# Side-chain replacements in a minibinder against an archaeal head-tail adaptor protein

A phenylalanine on a strand of this archaeal head-tail adaptor protein offers its aromatic ring to a 65-residue helical minibinder. The site also includes a short helix, a pair of histidines and several acidic side chains.

Target sequence: MSDQSFTDLLTQTATILSRTYNSGDIDRFGVPTETIAETEASEPCLIQNLGQTIEFSVKGKSELATYLGFFKVTANISLDSIVIFNNVKYQVINIDDAAGQNHHYEVYLKKMENN

Starting binder sequence: DSFKERSKAFKELFDAGYDLALKSKNGKEKKRLLKAREIQLDYAKKYLDSDSLKEIEEKVKELKQ

That phenylalanine, target Phe70, meets the binder's second helix, which runs across the target's strands. The binder's first helix faces target Ser5, Phe6, Leu9, His103 and His104. All structures and effects of sequence changes described here are inferred from computational predictions, not measured. Each candidate is made from the best design so far and compared with it.

## p.Arg32Thr

Replacing binder Arg32 with threonine decreases predicted affinity. The arginine, in the second helix, lies against target Ile54, Phe56 and Tyr108 and forms a salt bridge with Asp96. Threonine lacks both its reach and its charge, a plausible cause, but the candidate cannot be placed reliably on the target. Arg32 stays.

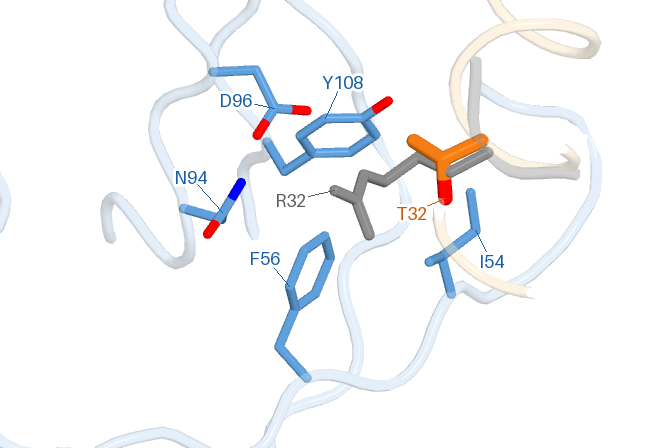
p.Arg32Thr laid onto the earlier pose, with the old side chain gray, the new one orange and target Ile54, Phe56, Asn94, Asp96 and Tyr108 blue. Dashes in these pictures mark polar contacts in a single prediction; only those that persist from model to model count as bonds in the text.

## p.Asp1Ser

Predicted affinity increases greatly when serine replaces Asp1 at the binder's N-terminus. The aspartate has no steady partner, whereas serine hydrogen-bonds to target Asp8, and binder Leu13 gains contact with target Leu9. A neutral hydroxyl probably suits this acidic neighbor better than another carboxylate does. Ser1 is carried forward.

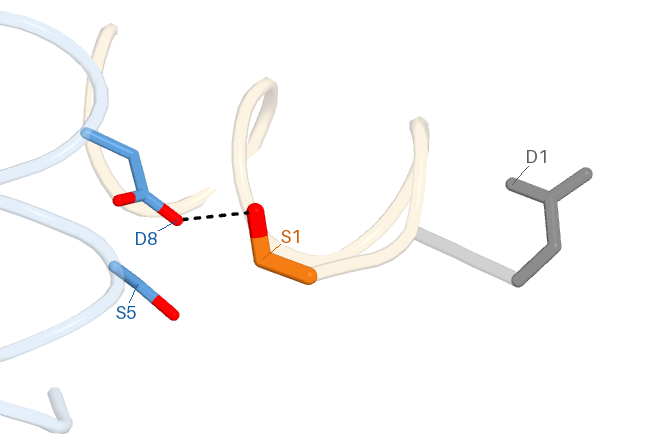
p.Asp1Ser near target Ser5 and Asp8, with the old binder laid onto the new pose.

## p.Tyr43Leu

Leucine in place of binder Tyr43 increases predicted affinity and is kept. This second-helix tyrosine touches target Leu46 and Gln48 and hydrogen-bonds to the latter; leucine simply rests against Gln48. Elsewhere, binder Ser1 gains contact with target Ser5 and a backbone hydrogen bond to Asp8. The smaller side chain may let the binder settle more comfortably.

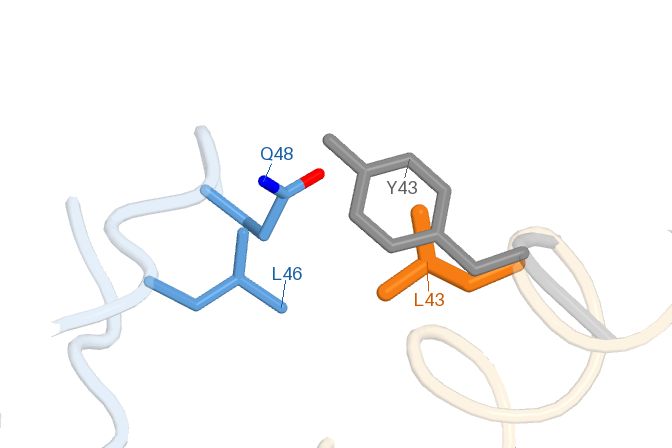
p.Tyr43Leu beside target Leu46 and Gln48.

## p.Leu43Ile

With isoleucine at binder position 43, predicted affinity decreases, so leucine remains. Firm contact with target Gln48 gives way to glancing contact with Leu46 and Gln48. Isoleucine has the same size but branches nearer the backbone, which suggests that shape matters here.

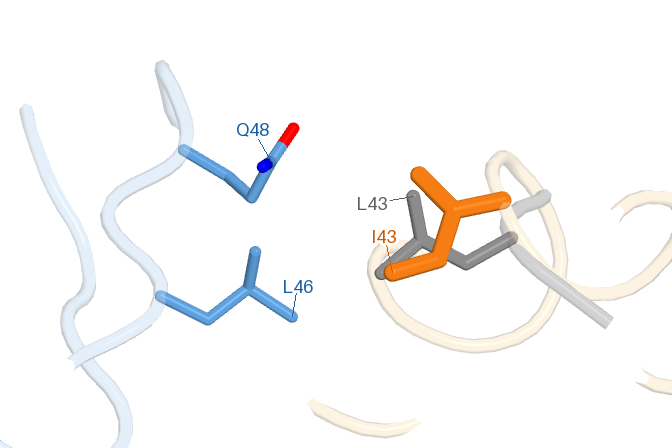
p.Leu43Ile beside target Leu46 and Gln48.

## p.Arg6Tyr

Changing binder Arg6 to tyrosine sharply decreases predicted affinity. The first-helix arginine lies against target Asp8, and tyrosine reaches both Asp8 and Leu9. However, binder Ser1 loses its hydrogen bonds to target Asp8 and its contact with Ser5. The ring may displace the N-terminus, and removing a positive charge beside an aspartate may add to the cost.

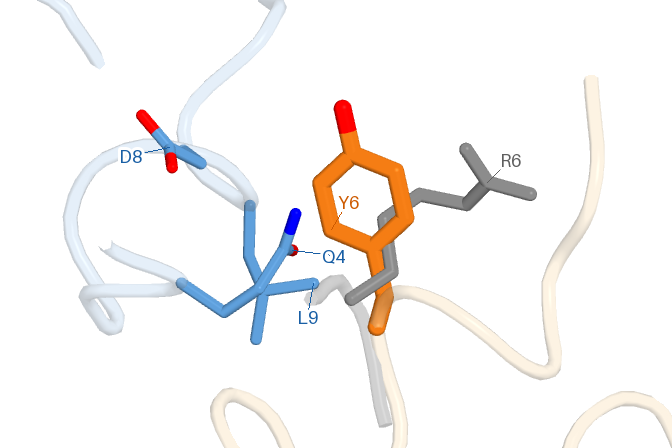
p.Arg6Tyr near target Gln4, Asp8 and Leu9, with the old binder laid onto the new pose.

## p.Arg37Leu

A large decrease in predicted affinity follows the replacement of binder Arg37 with leucine. From the second helix, arginine forms a salt bridge with target Glu106, which a hydrocarbon side chain cannot do. That loss is the likely cause, although the candidate's modelled placement is too uncertain to show new contacts.

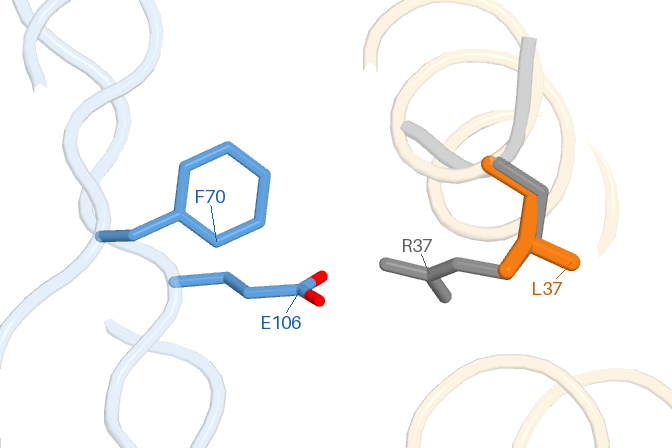
p.Arg37Leu with target Phe70 and Glu106.

## p.Ala16Phe

Phenylalanine in place of binder Ala16 decreases predicted affinity markedly. The first-helix alanine sits against target His103, while the ring also reaches Ala98, Gln101 and His104. Binder Leu13 loses target His103, and binder Ser1 loses some of its contacts. The added bulk seems to come at the expense of the surrounding fit.

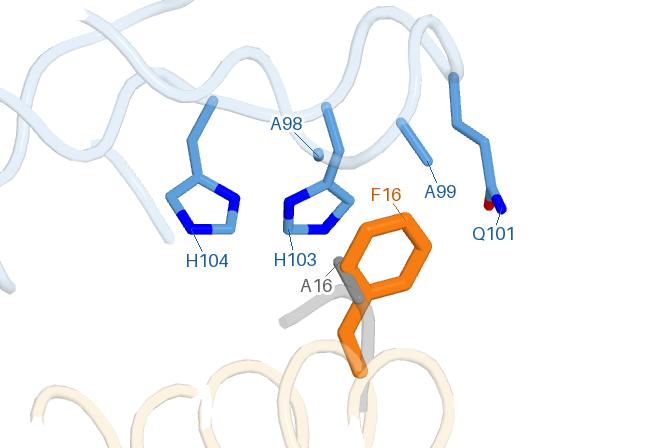
p.Ala16Phe among target Ala98, Ala99, Gln101, His103 and His104.

## p.Ala16Leu

When leucine replaces binder Ala16, predicted affinity decreases steeply. No dependable arrangement of the complex emerges, so leucine's contacts are unknown. Together with the phenylalanine result, this suggests that the space facing target His103 suits little more than a methyl group. Ala16 stays.

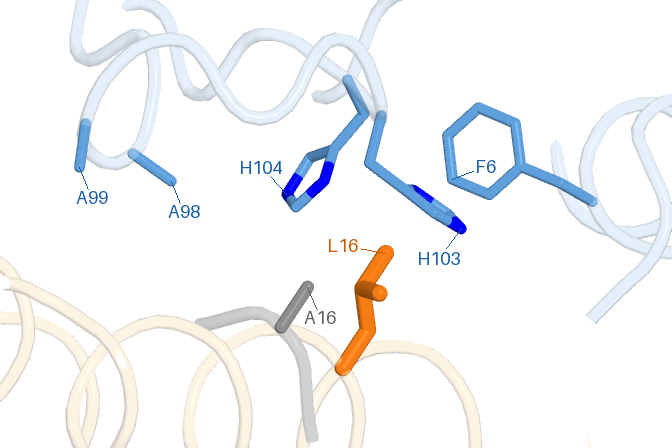
p.Ala16Leu with target Phe6, Ala98, Ala99, His103 and His104.

## p.Ile39Arg

Arginine in place of binder Ile39 brings a large decrease in predicted affinity. The second-helix isoleucine nestles among target Gln48, Leu50 and Leu68. Arginine trades this for a hydrogen bond to the backbone of target Asn49, and binder Phe10 loses target Leu9. The polar link apparently cannot make up for the lost nonpolar packing.

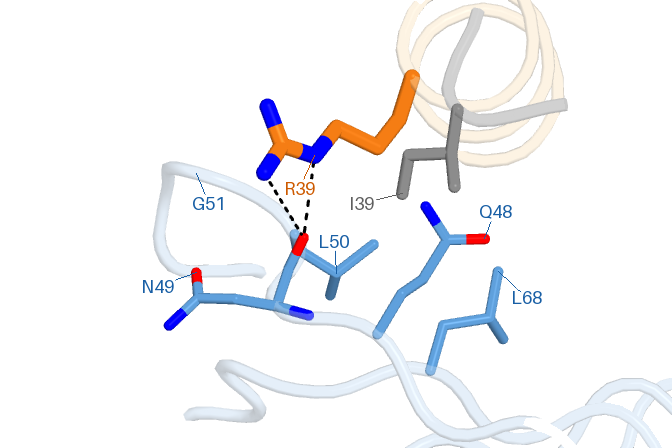
p.Ile39Arg beside target Gln48, Asn49, Leu50, Gly51 and Leu68.

## p.Glu12Arg

Predicted affinity decreases when binder Glu12 becomes arginine. The first-helix glutamate touches target Met1; arginine instead hydrogen-bonds to the side chain and backbone of target Ser5 and leans on Leu9. The binder shifts, and its Ser1 loses the bonds to target Asp8. The rearrangement may cost more than the new bonds supply.

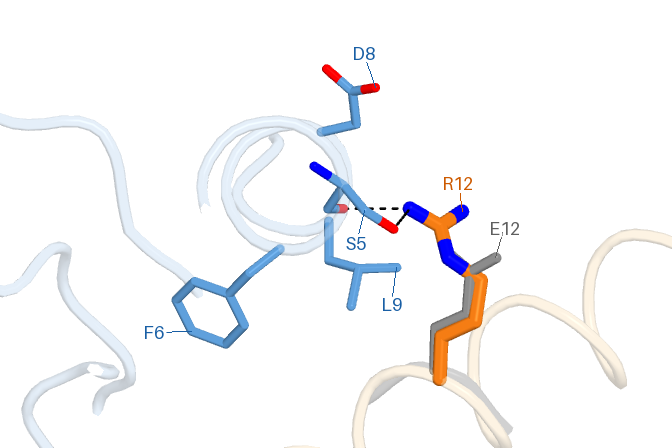
p.Glu12Arg near target Ser5, Phe6, Asp8 and Leu9, with the old binder laid onto the new pose.

## p.Arg32Ala

Shortening binder Arg32 to alanine greatly decreases predicted affinity. Alanine keeps the backbone hydrogen bond to target Tyr108 and touches Tyr108 and Ile54, but the Asp96 salt bridge and Phe56 contact disappear. Both replacements at this position point to a need for a long, positively charged side chain, without separating length from charge.

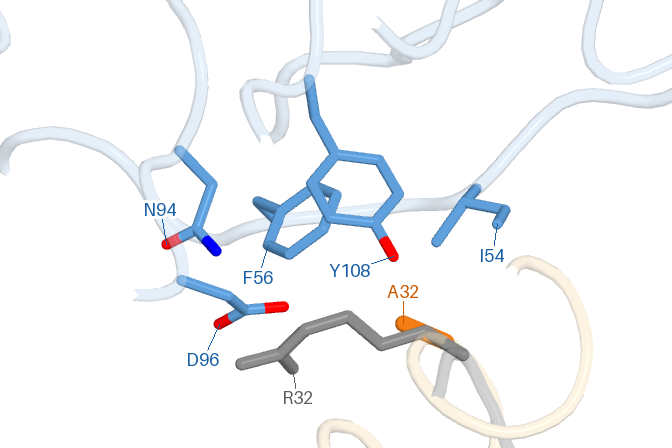
p.Arg32Ala with target Ile54, Phe56, Asn94, Asp96 and Tyr108.

## p.Glu12Phe

With phenylalanine replacing binder Glu12, predicted affinity decreases strongly. Contact moves from target Met1 to Gln4, Ser5 and Leu9. As with arginine, the binder shifts and its Ser1 detaches from target Asp8. Since such different side chains share this effect, added bulk or the loss of glutamate may be responsible. Glu12 remains.

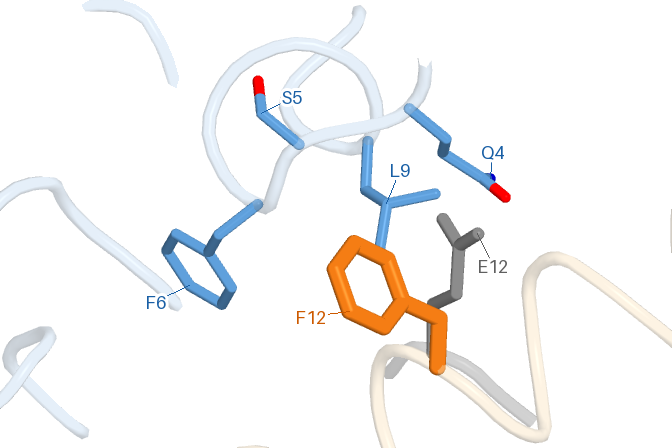
p.Glu12Phe near target Gln4, Ser5, Phe6 and Leu9, with the old binder laid onto the new pose.

## p.Leu20Gln

Glutamine in place of binder Leu20 leaves predicted affinity about the same. It preserves this first-helix position's contact with target Ala98 and adds a hydrogen bond to the Ala99 backbone, while binder Glu12 and Leu33 lose target Met1 and Asp96, respectively. Gains and losses may cancel, and leucine is retained.

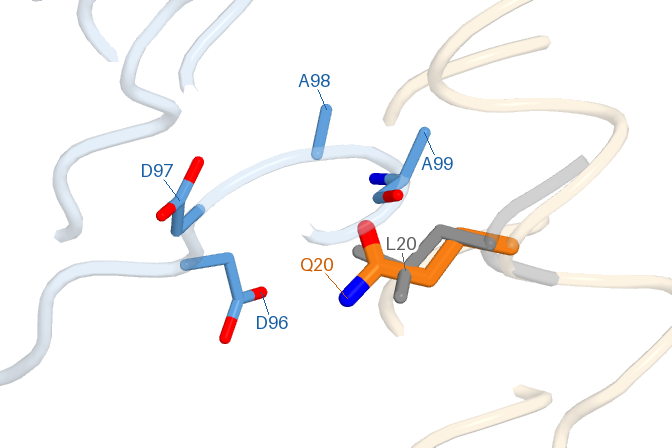
p.Leu20Gln beside target Asp96, Asp97, Ala98 and Ala99.

## p.Gln40Met

Predicted affinity is essentially unchanged when methionine replaces binder Gln40. Both side chains reach from the second helix to target Phe70, which binder Ile39 now also touches. Covering the ring with a flexible chain of this length may matter more than polarity. Gln40 stays.

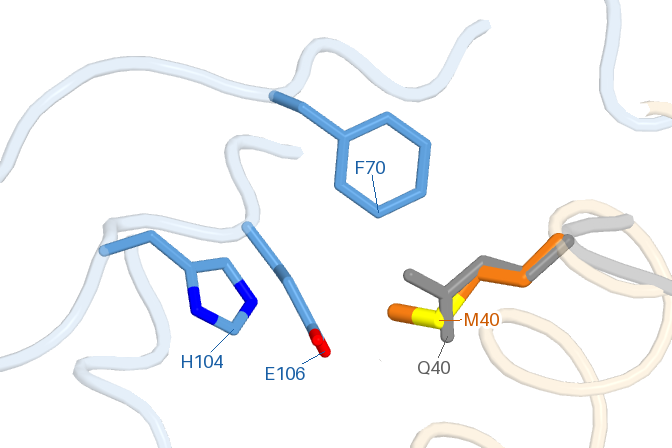
p.Gln40Met with target Phe70, His104 and Glu106.

## p.Ala9Met

Replacing binder Ala9 with methionine decreases predicted affinity substantially. The first-helix alanine fits against target Met1, Ser5 and Leu9; methionine exchanges Met1 for Asp8. Binder Glu12 also loses target Met1, and binder Ser1 loses some contacts. A small residue probably allows the binder and target helices to approach closely.

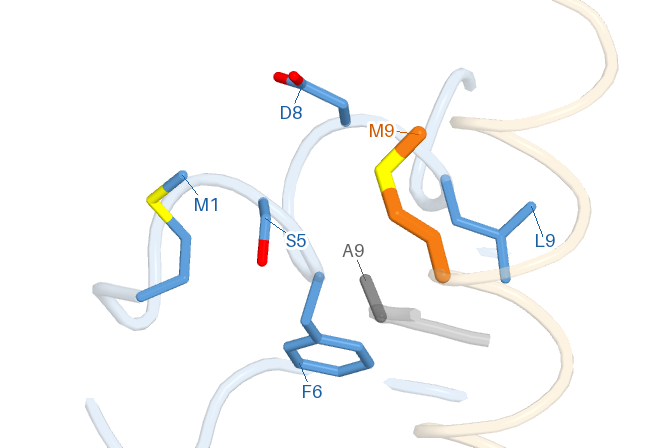
p.Ala9Met among target Met1, Ser5, Phe6, Asp8 and Leu9.

## p.Leu13Ser

Serine in place of binder Leu13 makes little difference to predicted affinity and is not adopted. The first-helix leucine meets target Phe6, His103 and His104, whereas serine reaches only Phe6. New contacts elsewhere, including binder Ala9 with target Phe6, may compensate, but the contacts do not clearly explain this tolerance.

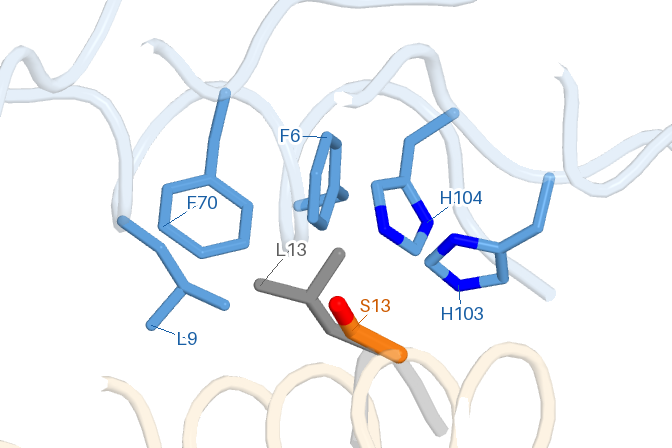
p.Leu13Ser facing target Phe6, Leu9, Phe70, His103 and His104.

## p.Phe10Leu

Predicted affinity decreases sharply when leucine replaces binder Phe10, so phenylalanine stays. Both side chains reach from the first helix to target Leu9, so that contact alone does not explain the result. Elsewhere, binder Tyr47 loses target Leu9 and binder Ser1 loses some contacts, while binder Leu13 gains target Phe70. The larger ring may help organize the packing around target Leu9.

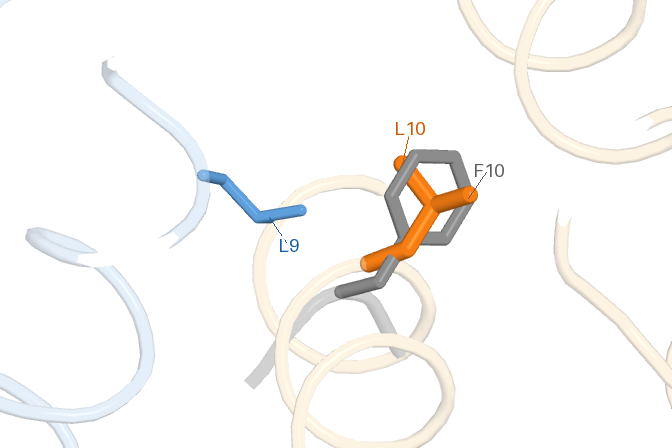
p.Phe10Leu beside target Leu9.

## p.Leu13Phe

Changing binder Leu13 to phenylalanine increases predicted affinity, and the replacement is kept. The ring retains target Phe6, His103 and His104 and extends to Leu9 and Phe70, while binder Ile39 also gains target Phe70. Phenylalanine may fill an aromatic-lined hollow that neither leucine nor serine spans. Binder Ser1 loses its contact with target Ser5 and its backbone bond to Asp8, so those losses alone are unlikely to explain earlier decreases.

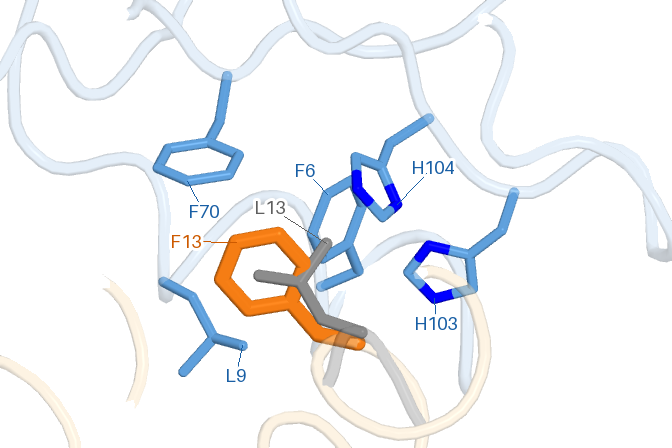
p.Leu13Phe facing target Phe6, Leu9, Phe70, His103 and His104.

## p.Asp1Ser/p.Leu13Phe/p.Tyr43Leu

The best design overall combines these three replacements. Its predicted affinity is far higher than that of the starting binder, and its interface is modelled with confidence.

Final binder sequence: SSFKERSKAFKEFFDAGYDLALKSKNGKEKKRLLKAREIQLDLAKKYLDSDSLKEIEEKVKELKQ

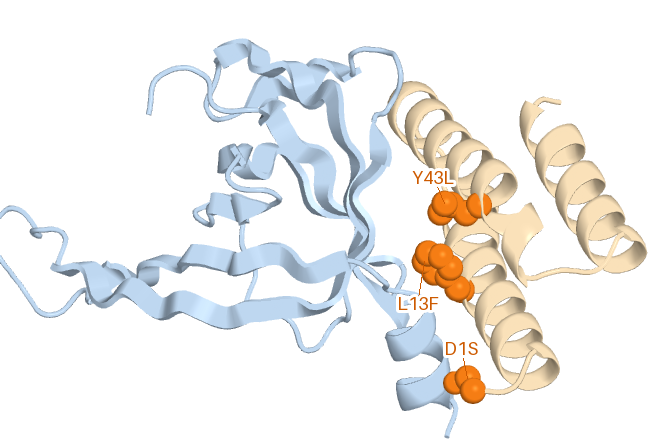
The whole final complex, with the target pale blue, the binder pale orange and the side chains of p.Asp1Ser/p.Leu13Phe/p.Tyr43Leu as orange spheres.

Along the binder's first helix, the predictions favor aromatic rings flanked by small residues. Binder Phe13 spans target Phe6, Leu9, Phe70 and the two histidines, and binder Phe10 covers target Leu9, while positions 9 and 16 fare best as alanine. Near target Asp8, serine is preferred to aspartate at binder position 1, and arginine to tyrosine at position 6.

Along the second helix, they favor arginines at binder positions 32 and 37, paired with target Asp96 and Glu106, respectively. Nonpolar isoleucine suits position 39 against target Leu50 and Leu68, and leucine suits position 43 against target Gln48 better than tyrosine or isoleucine does. Binder positions 20 and 40 accept both the polar and the nonpolar residues tried.

The predictions argue against adding bulk at binder positions 9, 12 or 16, shrinking Phe10, putting arginine at position 39 and removing either salt bridge. Extra contacts or hydrogen bonds appear to help only when the surrounding fit is preserved.